# Side-chain requirements of a minibinder against an Alteromonadaceae esterase

The site considered on this Alteromonadaceae esterase posed a problem of mixed chemistry. Built largely from loops, it placed acidic side chains and backbone polar groups among histidines, aromatic rings and small nonpolar residues. Covering such a surface displaces water from all of them, a cost that a binder must repay through new interactions.

Target sequence: MSTDKVADTEQCKKTILYLHGFLSSNQSAKAVETINYVKEHHSDIDIIAPLLPSRPDEVVKLLNVLLKQYRTSLIGFIGSSLGGYFATWCAAQTSKPAVLINPAVKPYALLDDYMGWHQNPYTKDEFEVTADFKQKIKSLEVESVAELKILALLQTKDETLDYKEAEAKFAANELEVIEGGNHAFEHYSDYLPQIIKFLNSSTC

Starting minibinder, 71 residues: NPEDNRILDAEQIRELIREIFKEAELDSPEAIAKMEEVAKAVGLAGKTYRQTTRYIRAYSDFVRDELGLYQ

In silico complex, binder last:
Amino acid sequence: MSTDKVADTEQCKKTILYLHGFLSSNQSAKAVETINYVKEHHSDIDIIAPLLPSRPDEVVKLLNVLLKQYRTSLIGFIGSSLGGYFATWCAAQTSKPAVLINPAVKPYALLDDYMGWHQNPYTKDEFEVTADFKQKIKSLEVESVAELKILALLQTKDETLDYKEAEAKFAANELEVIEGGNHAFEHYSDYLPQIIKFLNSSTC
Amino acid sequence: NPEDNRILDAEQIRELIREIFKEAELDSPEAIAKMEEVAKAVGLAGKTYRQTTRYIRAYSDFVRDELGLYQ
């Protein structure tokens, strides 16, 4: 055995960005499950799950850095809740596919109920939701999504978001409406094979 | 909805936590206690029913994750 080929195994040739939601982190159950599944089953794919800043202008700056950094390896996005809103924006910027998990559609309208100071329970970061915060979120809205390669996974018993808003927004995209469940997306890990297949099969 | 603008005191917030967590099937004593800890830290007293409901639902995912990390 003169040499083992270690150096040219391309475990990180393809990149998926995982984008977490409001008051969440890259340490959430869905983020960790995604990373572990891909590590175990798709050695040629790397999940980059950034810890998103609380403030939307900082989120946009970070996303632009990551989209540039991973430009040649990027094959798509996964986004949960508010992260789904960001993933839709990223898909529009790059023409790469996205999978959306119980996505927010008009988060700037929902933020009327979250005005004021918050603390992220994962990171303890403190930030204020203001009118400017909401306007910066609204500025990322993608009006036409029909031409984007999107798979939206919706659970009808989502107690936080009205699934019918996402159903209407993504009606021309691939849409899977699952009876039952919740906002956290019950049985998420069972969907990971489908999620990765959607993103990986569309990059040829 | 006129109920949305009702201002809640601390006991009403505890009742709302129990209701929402029961609806979410997250109503173990440990989960309730964790959410009450978060509600106190965030300062939910004096907020409206609508604001409090939205906060409790936004934090329920964290509570679910926190409890799962100790199994």

All structures and effects on binding were computed, and none was measured. Each step applied one or two swaps to the baseline, the best binder up to that point, and was compared with it. Swaps were carried forward only where stated.

## Helix 3 of the binder

In step 1, Phe62Leu was computed to be unfavorable. It exchanged an aromatic ring for a smaller, branched side chain. Neither the starting design nor the variant could be placed reliably on the target, so contacts offered no explanation.

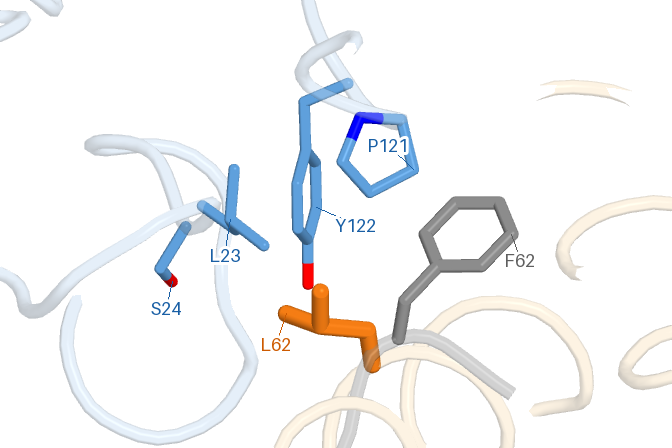
Phe62Leu is shown with target Leu23, Ser24, Pro121 and Tyr122, with the old side chain gray, the new one orange and target residues blue. Only one of the repeated predictions is pictured each time, with dashes for its possible hydrogen bonds; the discussion ignores those that don't recur across predictions.

Step 2 combined Arg50Glu and Asp65Val and scored below the baseline. One swap reversed a charge and the other replaced a carboxylate with hydrocarbon. The binding geometry remained uncertain, and their effects could not be separated.

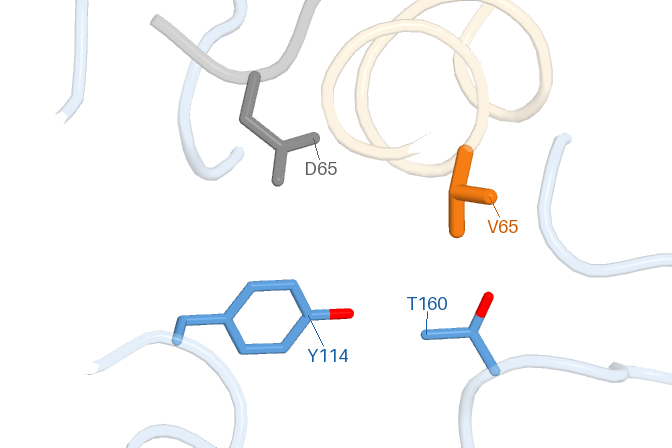
Asp65Val is shown with target Tyr114 and Thr160, with the old binder laid onto the new pose.

Asp61Met and Phe62Ser, paired in step 3, were predicted to be harmful. Together they removed a charge and shifted nonpolar bulk from position 62 to 61. No dependable model of the complex emerged.

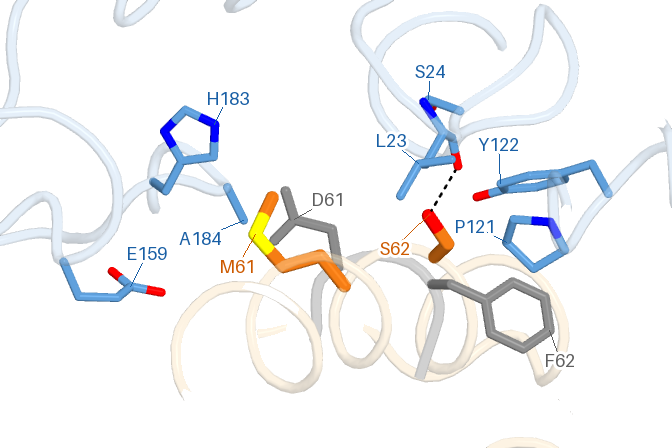
Asp61Met and Phe62Ser are shown with target residues including Pro121, Tyr122, His183 and Ala184.

For Arg54Glu with Tyr55Phe in step 4, the predicted effect was negative. The pair reversed a charge and removed a phenolic hydroxyl, but the binder's placement was too doubtful to implicate either change.

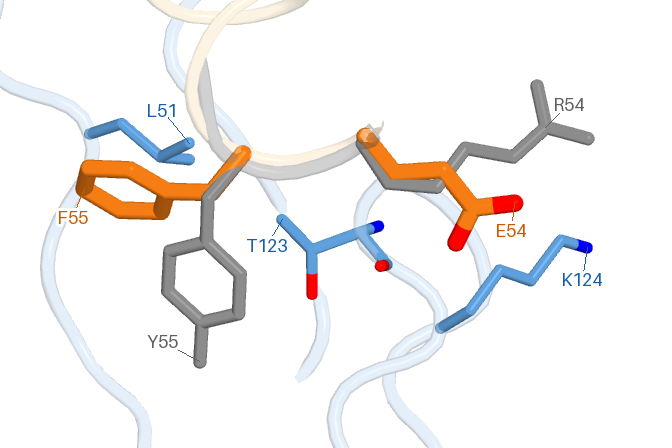
Arg54Glu and Tyr55Phe are shown with target Leu51, Thr123 and Lys124, with the old binder laid onto the new pose.

Step 5, Arg50Asn, scored about level with the baseline and was not kept. A short, neutral amide apparently served as well as the long, cationic arginine in this poorly defined complex.

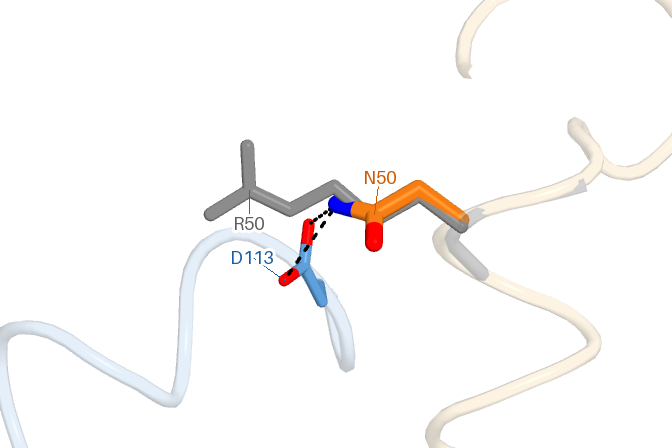
Arg50Asn is shown with target Asp113.

Arg50Met, in step 6, was computed to be unfavorable. Methionine retained much of arginine's length without its polar end. The contrast with asparagine suggested some value in a hydrogen-bond donor, although no reliable contacts supported this.

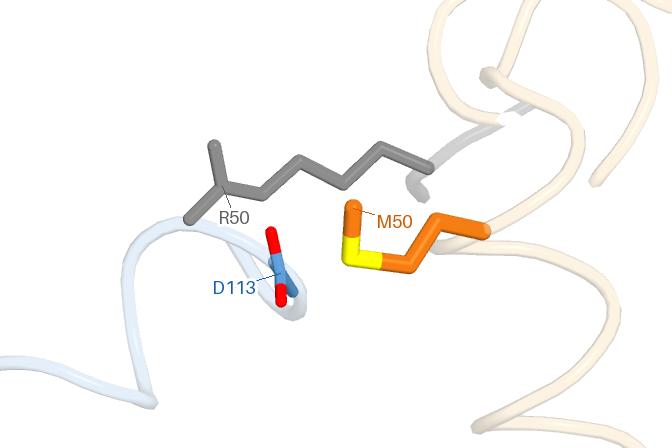
Arg50Met is shown with target Asp113.

Step 7 made Arg50Glu alone, which was predicted to destabilize the complex. Charge reversal was thus unfavorable even without the second swap of step 2. Repulsion from the site's acidic residues was plausible, but the geometry was unresolved.

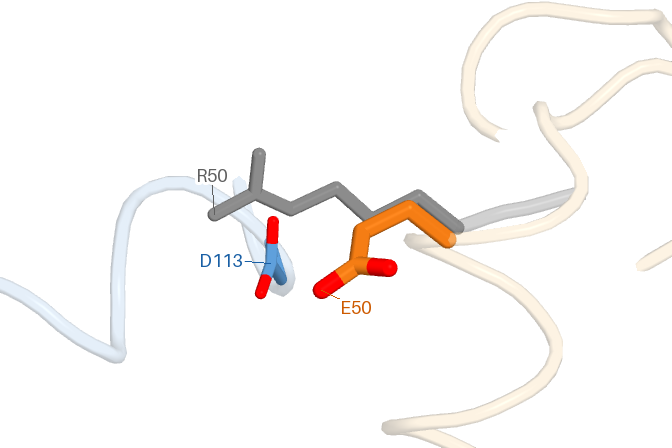
Arg50Glu is shown with target Asp113.

## The middle of helix 3 and the facing target surface

In step 8, Asp61Met was predicted to stabilize the complex greatly, and the variant became the baseline. The binder now had a well-defined placement, with Met61 resting against target His183 and Ala184. A flexible, nonpolar side chain probably suited this patch better than a carboxylate, which is costly to strip of water. The same swap had been present in step 3, implying that Phe62Ser had cancelled its benefit.

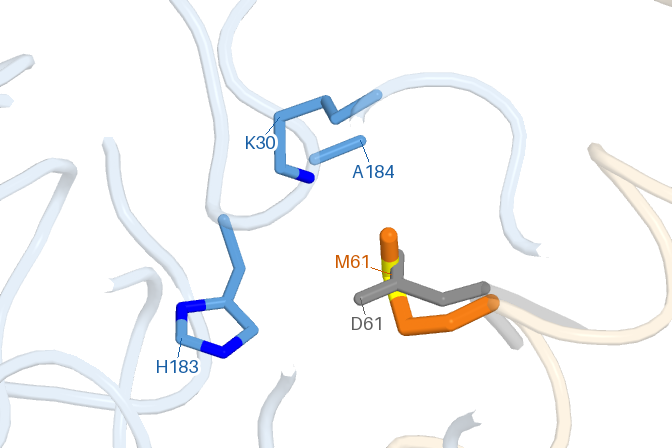
Asp61Met is shown with target Lys30, His183 and Ala184.

Arg57Lys, in step 9, was predicted to be harmless but brought no clear gain, so arginine stayed. Arginine had lain against target Glu159, whereas lysine hydrogen-bonded to that residue's backbone. Either long, basic side chain seemed compatible with this acidic loop.

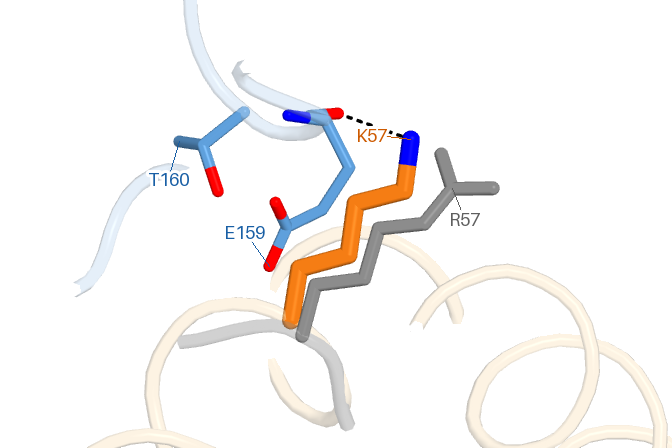
Arg57Lys is shown with target Glu159 and Thr160.

Step 10 repeated Phe62Leu, now alongside Met61, and scored far below the baseline. The phenyl ring had packed against target Pro121 and Tyr122, and with leucine the binder lost its defined placement. Proline and tyrosine rings both pair well with a flat aromatic face, which leucine probably could not replace. This reading also fitted steps 1 and 3.

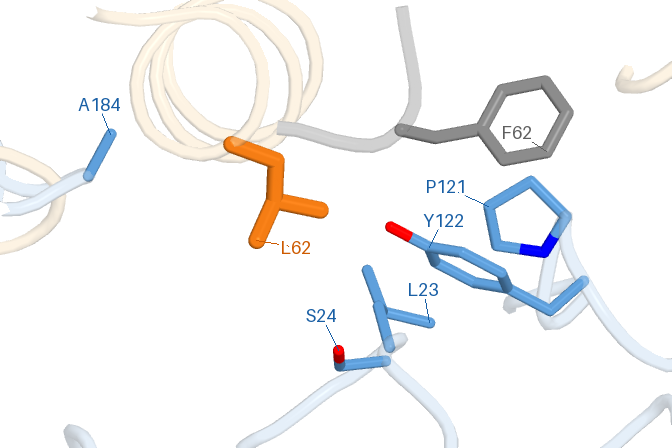
Phe62Leu is shown with target residues including Pro121 and Tyr122, with the variant laid onto the earlier pose.

The predicted effect of Arg64His in step 11 was negative. Arginine had only grazed target Asn182, and the shorter histidine made no persistent contact. Binder Tyr59 also lost its packing against target Leu23, so part of the cost may have arisen elsewhere in the interface.

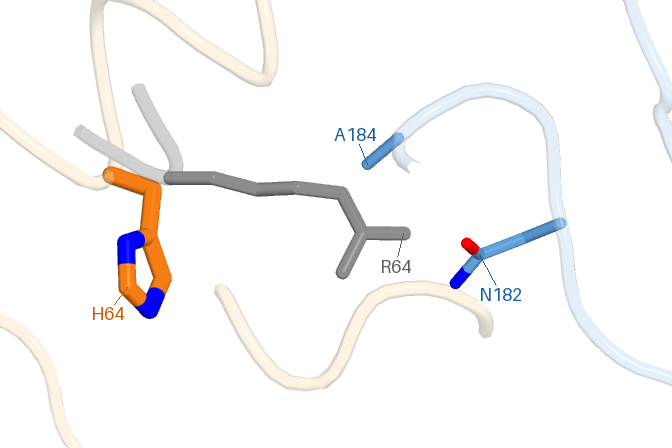
Arg64His is shown with target Asn182 and Ala184.

Tyr55Ile, in step 12, was computed to be highly favorable and was carried forward. Tyrosine had both hydrogen-bonded to and packed against His118, on a target strand, while isoleucine kept only the packing. The contacts alone did not explain the gain. A more compact side chain may have let the helix seat better, outweighing the lost bond.

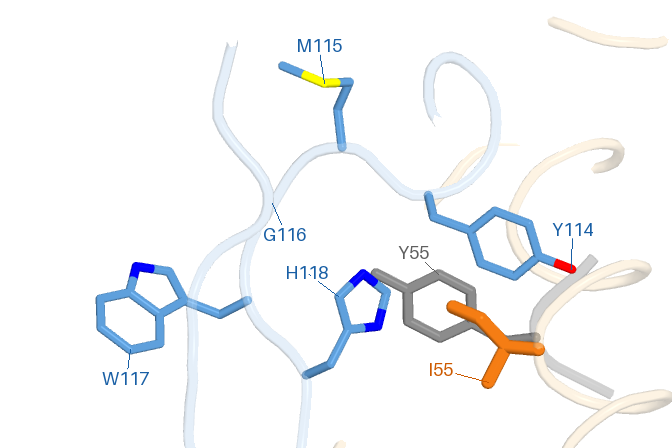
Tyr55Ile is shown with target residues Tyr114 through His118.

## The two ends of helix 3

Step 13 paired Arg50Tyr with Asp65Met and was predicted to be very harmful. In the baseline, binder Arg50 lay against target Asp113 and formed a salt bridge with it. Binder Asp65 nestled against target Ser28 and Tyr122, hydrogen-bonding to Tyr122 and to the backbone of target Ala29. With both charged groups gone, the variant had no reliable placement, and neither swap could be blamed alone.

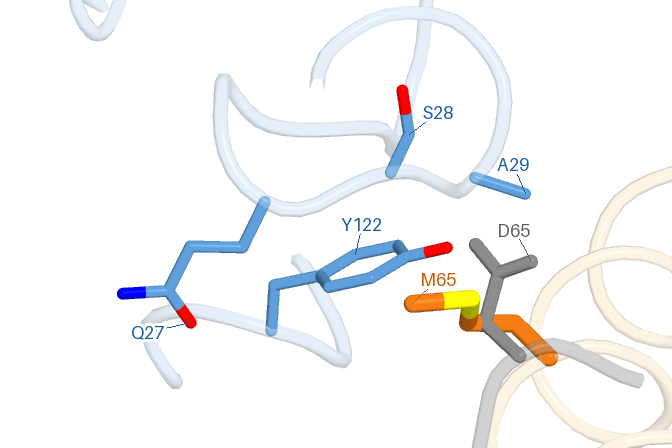
Asp65Met is shown with target Gln27, Ser28, Ala29 and Tyr122.

Arg54Asp and Asp65Pro, in step 14, were predicted to destabilize the complex severely. Binder Arg54 had packed against target Asp113 and Tyr114, forming a salt bridge to Asp113 and a hydrogen bond to the backbone of target Thr160. The variant could not be positioned with confidence. Aspartate at 54 probably faced a like charge, while proline removed the carboxylate at 65 and may have distorted the helix. Their shares of the loss remained unknown.

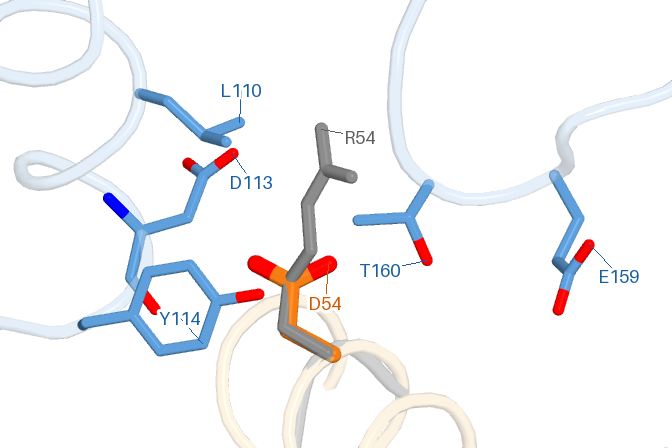
Arg54Asp is shown with target residues including Asp113, Tyr114 and Thr160, with the variant laid onto the earlier pose.

In step 15, Asp65Leu alone scored far below the baseline. Leucine still touched target Tyr122 but lost the contact with target Ser28 and the hydrogen bonds to Ala29 and Tyr122. Elsewhere, binder Lys47 gained a hydrogen bond to the backbone of target Met115, and binder Val42 parted from target Gln119. Because leucine resembles aspartate in shape, the loss of hydrogen-bond acceptors was the likely cause.

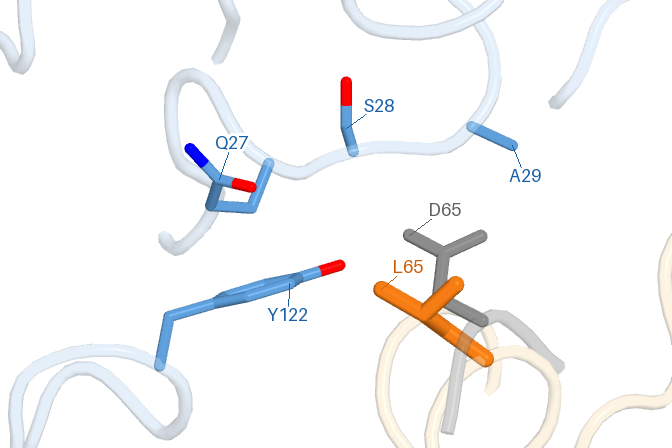
Asp65Leu is shown with target Gln27, Ser28, Ala29 and Tyr122.

## Loops and flanking positions

Lys47Arg, in a binder loop, was computed to be roughly neutral in step 16 and was not retained. Lysine had only brushed target Trp117, whereas arginine hydrogen-bonded to the backbone at target Met115 and Trp117. These bonds may merely have replaced comparable ones to water.

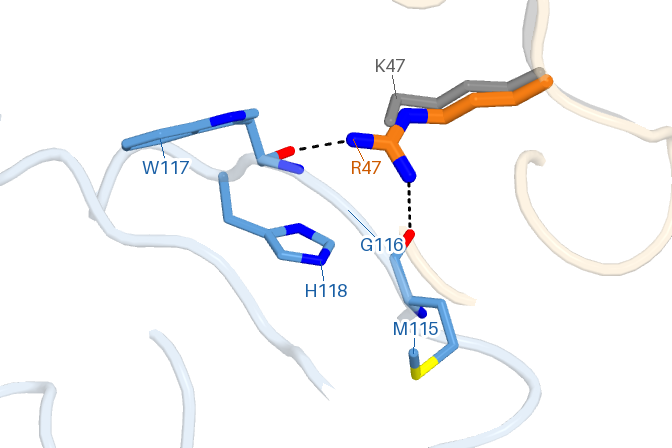
Lys47Arg is shown with target residues Met115 through His118.

Step 17 combined Ala24Leu in helix 1 with Tyr70Asn in the terminal loop. The pair was predicted to be helpful and entered the baseline. Alanine had made no lasting contact, but the longer leucine reached target Glu159. Asparagine lay against target Ala29, as tyrosine had, and binder Lys47 gained a hydrogen bond to the backbone of target Trp117. The added contacts may have contributed, but neither swap was tested alone.

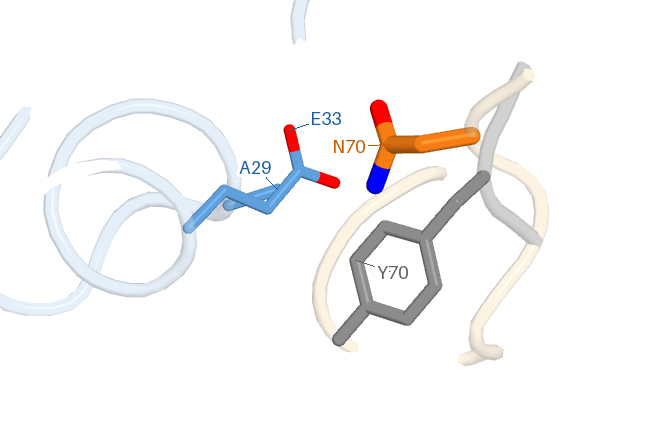
Tyr70Asn is shown with target Ala29 and Glu33.

For Arg64Tyr in step 18, near the end of helix 3, the predicted effect was strongly negative. Arginine packed against target Ala184 in this baseline, and tyrosine found no stable partner. As with histidine in step 11, a rigid ring seemed a poor substitute for arginine's flexible reach or positive charge.

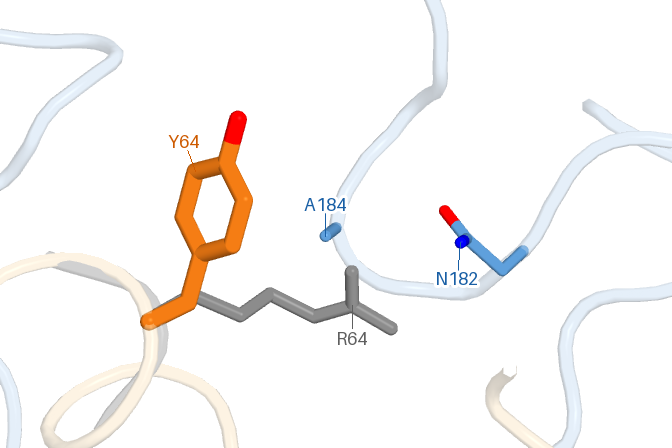
Arg64Tyr is shown with target Asn182 and Ala184.

## The interface as a whole

The highest-ranked design was that of step 17, which carried Ala24Leu, Tyr55Ile, Asp61Met and Tyr70Asn and scored far above the start.

Final sequence: NPEDNRILDAEQIRELIREIFKELELDSPEAIAKMEEVAKAVGLAGKTYRQTTRIIRAYSMFVRDELGLNQ

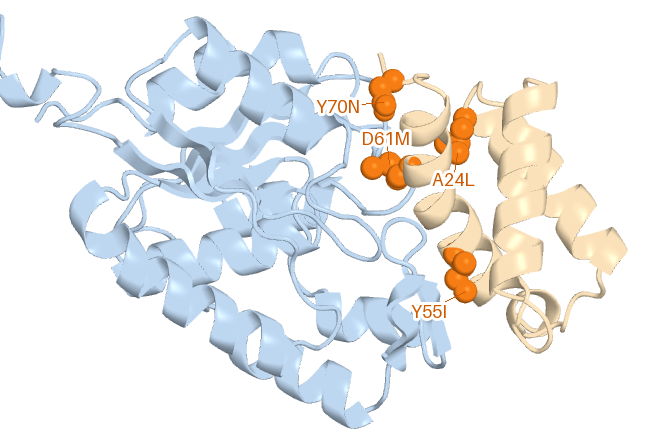
The final complex is shown with the target pale blue, the binder pale orange and the side chains that differ from the start as orange spheres.

The predictions favored an interface carried by helix 3, with nonpolar packing between charged ends. The preferred packing residues were methionine at 61 against target His183 and Ala184, isoleucine at 55 against target His118, and phenylalanine at 62 against target Pro121 and Tyr122. At one end, binder Arg50 and Arg54 paired with target Asp113. At the other, position 65 favored aspartate, hydrogen-bonded to target Tyr122 and the Ala29 backbone. Replacing an aspartate with a nonpolar residue was therefore predicted to help at 61 and to harm at 65, where the carboxylate had polar partners.

Arginine was preferred at 64, either arginine or lysine served at 47 and 57, and Leu24 and Asn70 were supported only as a pair. Binder Val42, Gln51, Tyr59 and Gln71 also contacted the target but were never varied. The predictions argued against leucine or serine at 62, histidine or tyrosine at 64, nonpolar residues at 65, and glutamate or methionine at 50. On the evidence of paired swaps only, they also disfavored acidic residues at 54.